Side-chain replacements in a nanobody designed against a Hexamita inflata saposin-like protein

The starting design was a 125-residue nanobody (VHH), modelled against a largely helical face of a saposin-like type B domain-containing protein from Hexamita inflata. All structures and outcomes described here were computed, not measured. Residues are numbered sequentially along each chain, without an antibody numbering scheme.

Target sequence: MFQLIYVMLSNEIFKIDLKCDVCVIVIDSVYAYVEDQDNEQAVTEYLGKVCEYIPQDLFNWCEQMIQTYYQVLIQEIVEGHPPYEICQSLTLC

Starting nanobody: QVQLQESGGGLVQAGGSLRLSCAASGGKFSKYLMGWFRQAPGKEREFVAASYAYSGLTYYADSVRGRFTISRDNAKNTVYLEMNSLKPEDTAVYYCAAGDPIVIFGRYPEDYLFWGQGTQVTVSS

In the binder's CDR2, Tyr54 and Ser55 hydrogen-bonded to target Asp28, and Tyr59 to target Asp21, while Tyr52 and Leu57 lay against target Ile25. In CDR3, Asp100 and Pro101 met target Tyr33, and Ile102, Ile104 and Phe105 covered a nonpolar patch that included target Leu18, Ile25, Val26, Ile54 and Pro55. Lys31 of CDR1 rested on target Ala32. Each mutant was made from, and compared with, the best design so far, termed the incumbent.

When p.Tyr54Asn/p.Ile104Met/p.Phe105Met was introduced into the starting design, predicted binding was greatly weakened. Binder Asn54 hydrogen-bonded to target Asp28 but lacked the tyrosine's contacts with Tyr31 and Ala32. Binder Met104 added target Val22 and Leu58, whereas Met105 left target Leu18 for Leu9, Phe14 and Ile16. Losing aromatic packing may have been costly, although the individual effects could not be separated.

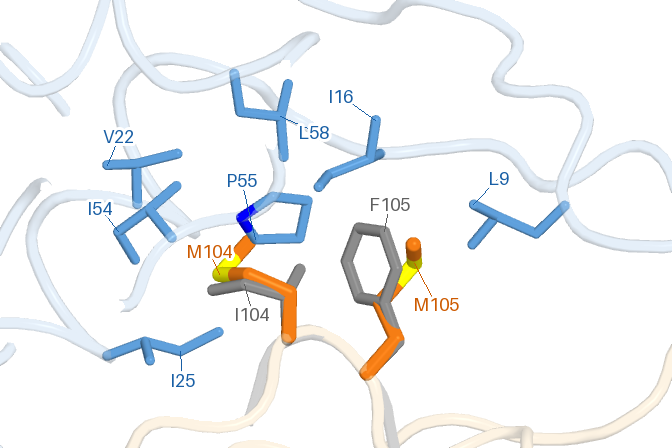
Binder p.Ile104Met/p.Phe105Met near target Leu9, Ile16, Val22 and Ile25, with old side chains in gray, new ones in orange and target residues in blue. Here and below, any dashes link polar atoms that lie close in one sampled model; some don't hold up in repeat predictions, and the text doesn't count them.

In silico, the affinity of the p.Ile104Leu mutant improved over the starting design, and it became the incumbent. The CDR3 leucine kept the isoleucine's contacts with target Ile25, Ile54 and Pro55 and also reached Val22. Moving the branch point one carbon outward probably fitted this hydrophobic patch more closely without adding bulk.

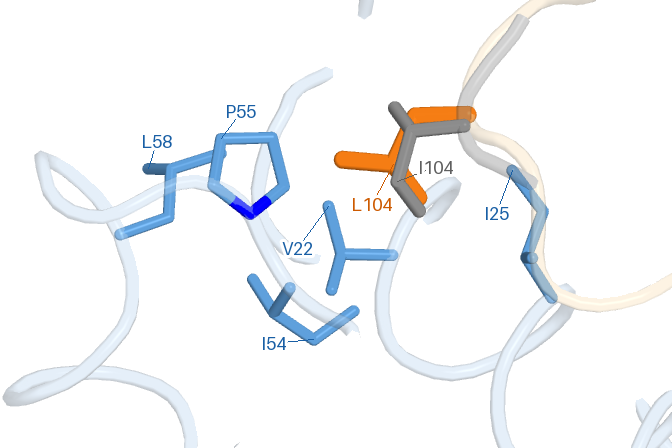
Binder p.Ile104Leu among target Val22, Ile25, Ile54 and Pro55.

The predicted outcome of p.Leu104Phe for engagement of the target was a loss. The ring reached target Leu58 but gave up Ile54. Nearby, binder Ile102 lost target Val26, and binder Phe105 lost its contact with target Ile25, suggesting that the larger, rigid side chain displaced its CDR3 neighbours.

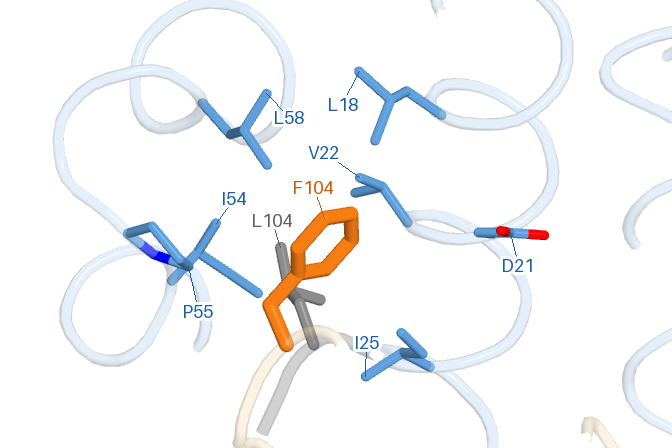
Binder p.Leu104Phe with target Val22, Ile25, Ile54, Pro55 and Leu58.

When p.Pro101Ala was introduced, modelled binding was essentially unchanged. The CDR3 proline had lain against target Ala32 and Tyr33; alanine instead touched Ser29 and formed a backbone hydrogen bond to Tyr33. Packing against that tyrosine also passed from binder Asp100 to Ile102. These exchanges apparently balanced, and the incumbent kept proline.

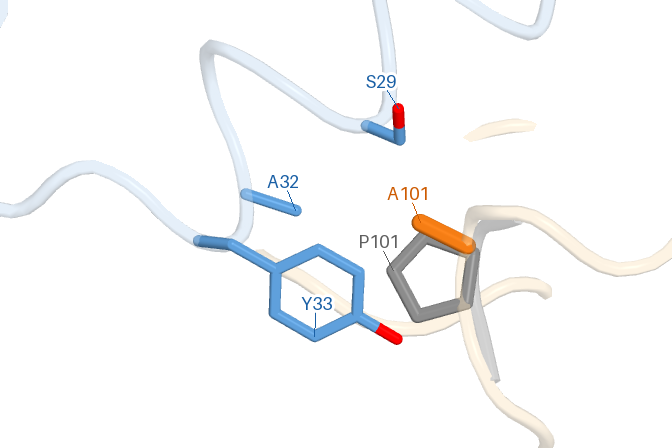
Binder p.Pro101Ala beside target Ser29, Ala32 and Tyr33.

The computed affinity of the p.Phe105Tyr mutant declined sharply relative to the incumbent. Tyrosine stayed on target Leu18 and gained a hydrogen bond to Asp21, but left Ile25. Binder Leu104 also lost target Ile54, and binder Ser55 lost target Tyr84. Accommodating the hydroxyl may have drawn CDR3 away from nonpolar packing worth more than the new bond.

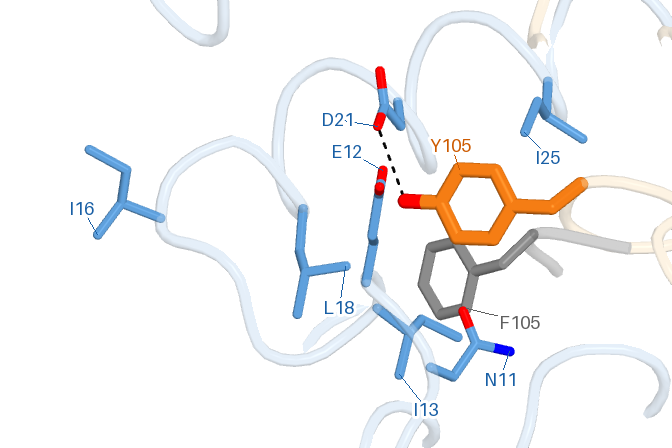
Binder p.Phe105Tyr near target Leu18, Asp21 and Ile25.

For p.Phe29Ile/p.Tyr54His/p.Pro101Ala, the predicted outcome was an improvement, and all three replacements joined Leu104 in the incumbent. Binder residue 29, in CDR1, had no stable target contact before or after. Binder His54 preserved the tyrosine's interactions with target Asp28, Tyr31 and Ala32, including the hydrogen bond to the Tyr31 backbone. Binder Ala101 touched target Ser29 and Tyr33 and bonded to the latter through its backbone. Elsewhere, binder Lys31 exchanged target Ala32 for a salt bridge with Glu35, binder Ser55 gained packing on target Asp28, and binder Asp100 lost packing on target Tyr33. Because p.Pro101Ala alone had been neutral, the gain presumably required at least one of its partners.

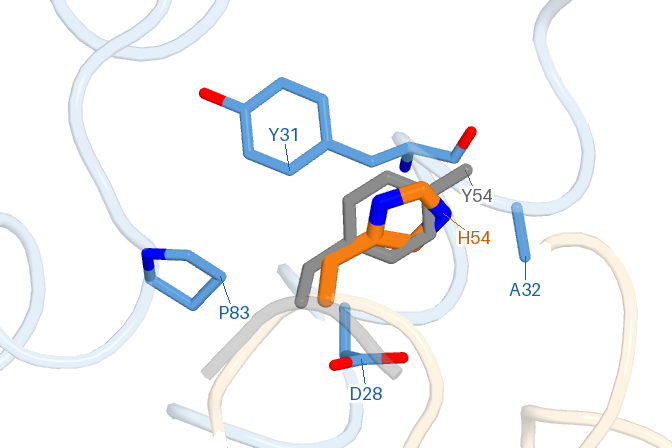
Binder p.Tyr54His against target Asp28, Tyr31 and Ala32.

When p.His54Tyr/p.Ile102Leu/p.Leu104Ile was introduced into this new incumbent, predicted binding was severely weakened. The mutant could not be placed reliably, so its contacts were unknown. Two replacements restored starting residues, while the third reshaped binder Ile102, which had nestled among target Val26, Ser29, Val50, Tyr53 and Ile54. Even conservative changes thus appeared disruptive in combination.

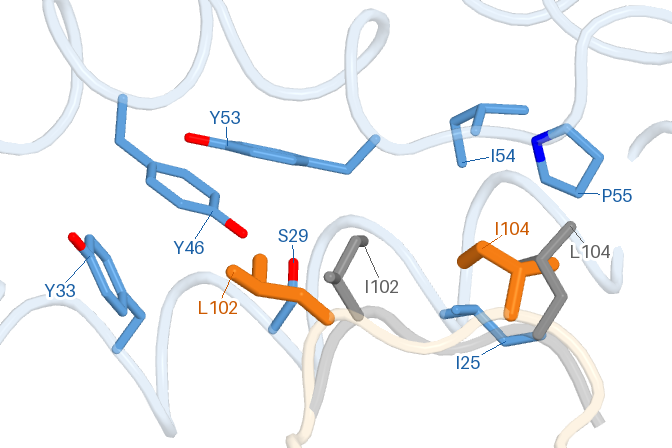
Binder p.Ile102Leu/p.Leu104Ile with target Ile25, Ser29, Tyr53 and Ile54.

In silico, the affinity of p.Tyr52Met/p.Leu57Arg/p.Leu104Tyr fell far below that of the incumbent. No dependable binding arrangement emerged. All three original side chains had touched target Ile25, so bringing a charge and a bulky phenol to this nonpolar surface was a plausible cause.

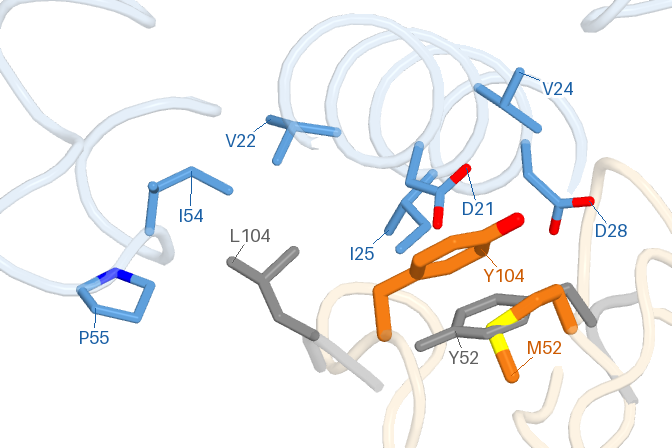
Binder p.Leu104Tyr and p.Tyr52Met, overlaid on the incumbent's pose, near target Val22, Ile25 and Asp28.

The modelled outcome of p.Lys31Ser was no appreciable change, and lysine was retained. The short CDR1 serine lost the salt bridge to target Glu35 and only grazed Ala32 and Tyr33. The bridge therefore seemed to contribute little, as is common for ion pairs that compete with water.

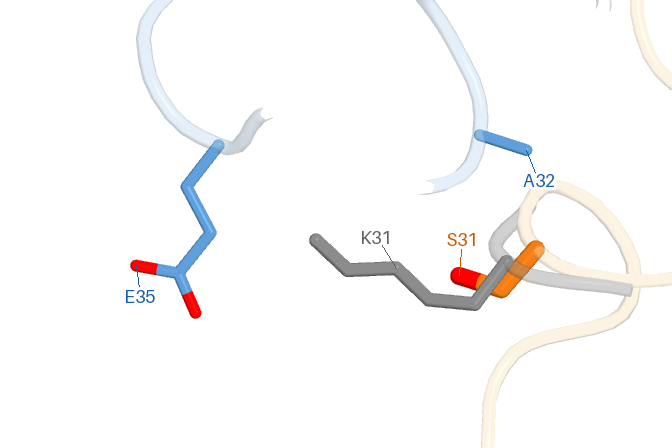
Binder p.Lys31Ser near target Ala32 and Glu35.

Introducing p.Tyr52Trp/p.Tyr59Ala/p.Ile102Tyr greatly weakened predicted binding. Binder Trp52 still met target Ile25, but Ala59 could not supply the hydrogen bond to target Asp21. Binder Tyr102 lay against target Tyr33 and Tyr53, abandoning Val26, Ser29, Val50 and Ile54. The nanobody shifted, and its Lys31 salt bridge, His54 bond to target Tyr31 and Leu57 contact with target Val24 disappeared. An oversized residue at 102, the missing polar anchor, or both may have been responsible.

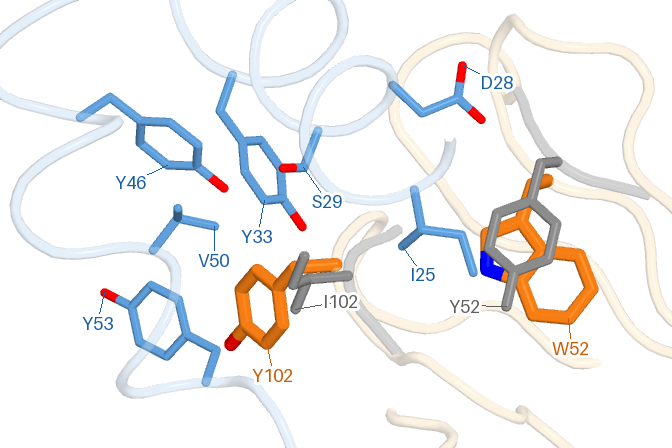
Binder p.Ile102Tyr and p.Tyr52Trp with target Ile25, Tyr33 and Tyr53.

The calculated affinity of the p.Ser55Asp mutant dropped steeply. The CDR2 serine had hydrogen-bonded to target Asp28 through both backbone and side chain. Aspartate lost these bonds and lay against target Pro83 and Tyr84, bonding to the Tyr84 backbone. Binder His54 also traded its bond to target Tyr31 for one to Asp28. Repulsion between neighbouring carboxylates probably drove the rearrangement.

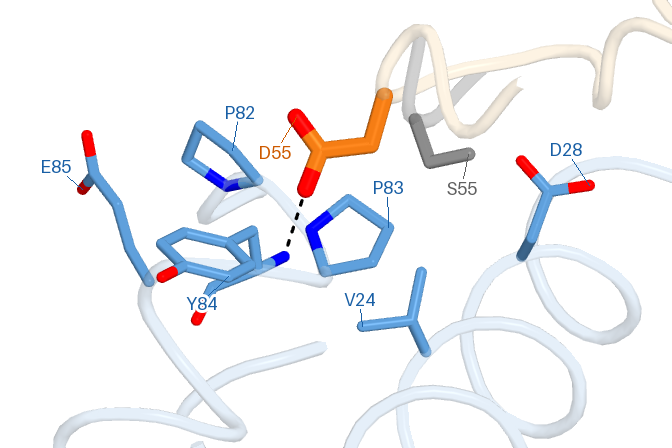
Binder p.Ser55Asp beside target Asp28, Pro83 and Tyr84.

The predicted result of p.Ile102Gln was a large loss of engagement. The complex could no longer be modelled with confidence. Isoleucine had occupied the site lined by target Val26, Val50 and Ile54, where a polar amide would probably shed water without finding adequate hydrogen-bond partners.

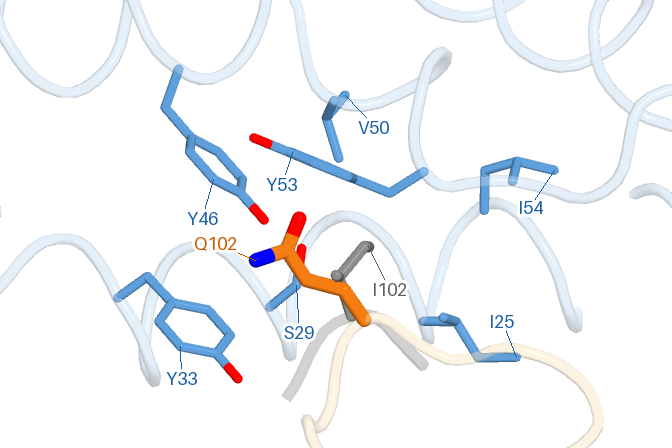
Binder p.Ile102Gln with target Ser29, Val50, Tyr53 and Ile54.

When p.Ala53Tyr/p.Leu57Arg/p.Leu104Ile was introduced, expected binding was much weaker. The nanobody's position became uncertain. In the incumbent, binder Ala53 made a backbone hydrogen bond to target Asp28, and Leu57 covered target Val24 and Ile25. Bulk and charge at these CDR2 positions may have compounded the return to the less favored isoleucine at 104.

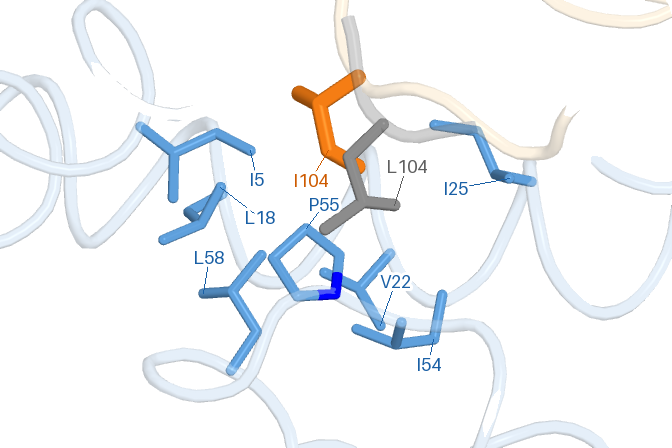
Binder p.Leu104Ile near target Val22, Ile25, Ile54 and Pro55.

In silico, the affinity of p.Ser30Asn/p.Leu57Arg/p.Asp100Ser declined greatly. Again, no reliable placement was found. Binder Ser30 and Asp100 had only brushed target Ala32 and Tyr33, respectively, making the loss of Leu57 packing the likeliest explanation. Every mutant containing Arg57 fared badly, although that replacement was never examined alone.

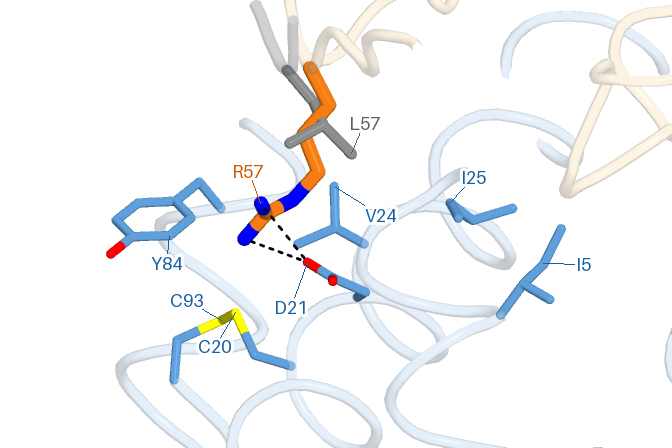
Binder p.Leu57Arg near target Asp21, Val24 and Ile25.

The computed outcome of p.Ser55Ile was a severe loss. The mutant had no well-defined position on the target. Isoleucine removed the hydroxyl that had bonded to target Asp28 and added branched bulk near Pro83. Together with the aspartate result, this suggested that the site needed a small, neutral hydrogen-bond donor.

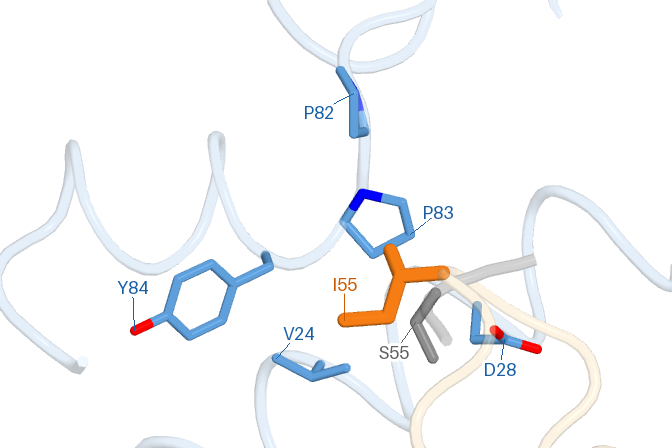
Binder p.Ser55Ile, overlaid on the incumbent's pose, beside target Asp28 and Pro83.

With p.Ile102Asn in the incumbent, predicted binding was greatly reduced. Asparagine hydrogen-bonded to target Tyr46 and touched Tyr33 and Tyr53, but left Val26, Ser29, Val50 and Ile54. Binder Phe105 also lost target Leu18. As with glutamine, a polar side chain seemed unable to substitute for hydrophobic packing here.

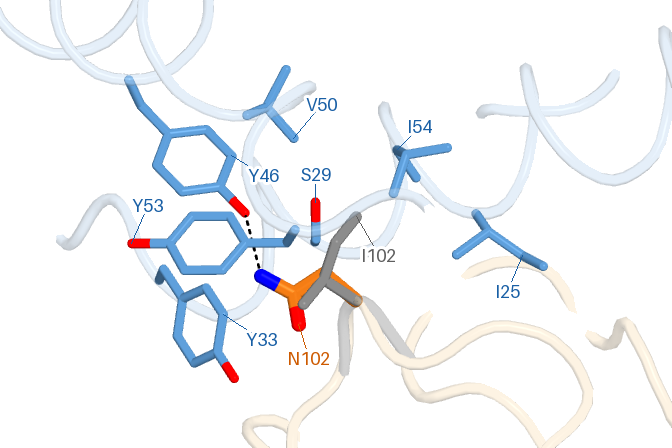
Binder p.Ile102Asn among target Tyr33, Tyr46, Val50 and Tyr53.

The modelled affinity of the p.Leu57Ile mutant was far below that of the incumbent. Isoleucine kept target Val24 and reached Asp21 and Tyr84 but lost Ile25, while binder His54 lost its bond to the target Tyr31 backbone. Branching nearer the main chain may have unsettled CDR2, implying that shape mattered as well as hydrophobicity.

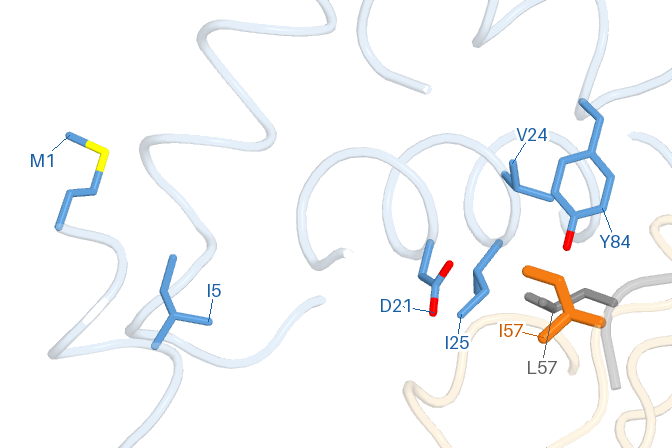
Binder p.Leu57Ile with target Asp21, Val24, Ile25 and Tyr84.

For p.His54Tyr/p.Ala101Pro/p.Ile102Leu, the predicted outcome was a large loss. Binder Tyr54 reproduced the histidine's contacts, and Pro101 returned to target Ala32 and Tyr33 without the backbone hydrogen bond. Binder Leu102 kept target Ser29, Val50 and Tyr53 but missed Val26 and Ile54, and binder Ser55 lost packing against target Asp28. A poorer fit at 102 plausibly contributed, but could not be separated from the two reversions.

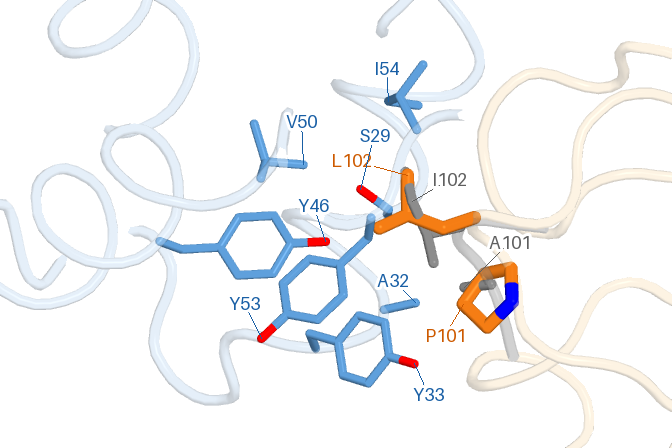
Binder p.Ile102Leu and p.Ala101Pro near target Ser29, Tyr33, Val50 and Tyr53.

The best design overall was p.Phe29Ile/p.Tyr54His/p.Pro101Ala/p.Ile104Leu. It was predicted to bind far better than the starting nanobody, and its interface was modelled with confidence.

Final nanobody: QVQLQESGGGLVQAGGSLRLSCAASGGKISKYLMGWFRQAPGKEREFVAASYAHSGLTYYADSVRGRFTISRDNAKNTVYLEMNSLKPEDTAVYYCAAGDAIVLFGRYPEDYLFWGQGTQVTVSS

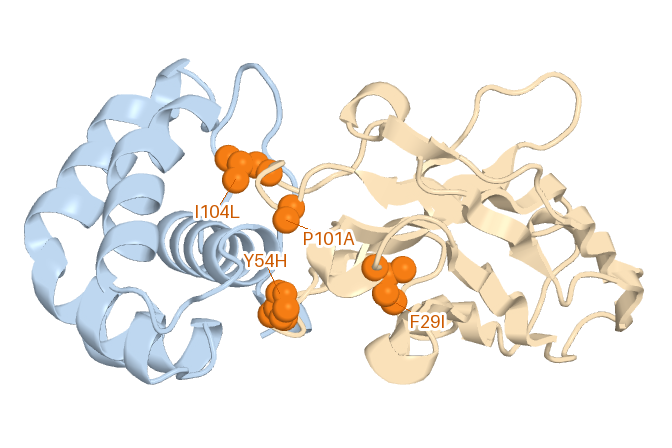
The final complex, with the target in pale blue, the binder in pale orange and side chains that differ from the start as orange spheres.

Overall, the predictions favored a binder whose CDR3 fitted closely to the target's hydrophobic patch: Ile102 against target Val26, Val50, Tyr53 and Ile54; Leu104 against target Val22, Ile25, Ile54 and Pro55; and Phe105 against target Leu18. In CDR2, they favored a small donor, Ser55, bonding to target Asp28 alongside the backbone of binder residues 53 to 55, with Leu57 covering target Val24 and Ile25. The best design also had an aromatic ring at 52, a hydrogen-bonding ring at 54 and Tyr59 bonded to target Asp21, although none was tested alone. Binder positions 31 and 101 appeared more permissive.

The predictions argued against amides at binder position 102, phenylalanine at 104, a hydroxyl on the ring at 105, and an acidic or bulky residue at 55. Evidence against arginine at 57 and leucine or tyrosine at 102 came only from combined replacements. Leucine and isoleucine were not interchangeable, with leucine preferred at both 57 and 104, and new hydrogen bonds at 102 or 105 did not appear to repay the nonpolar packing lost with them.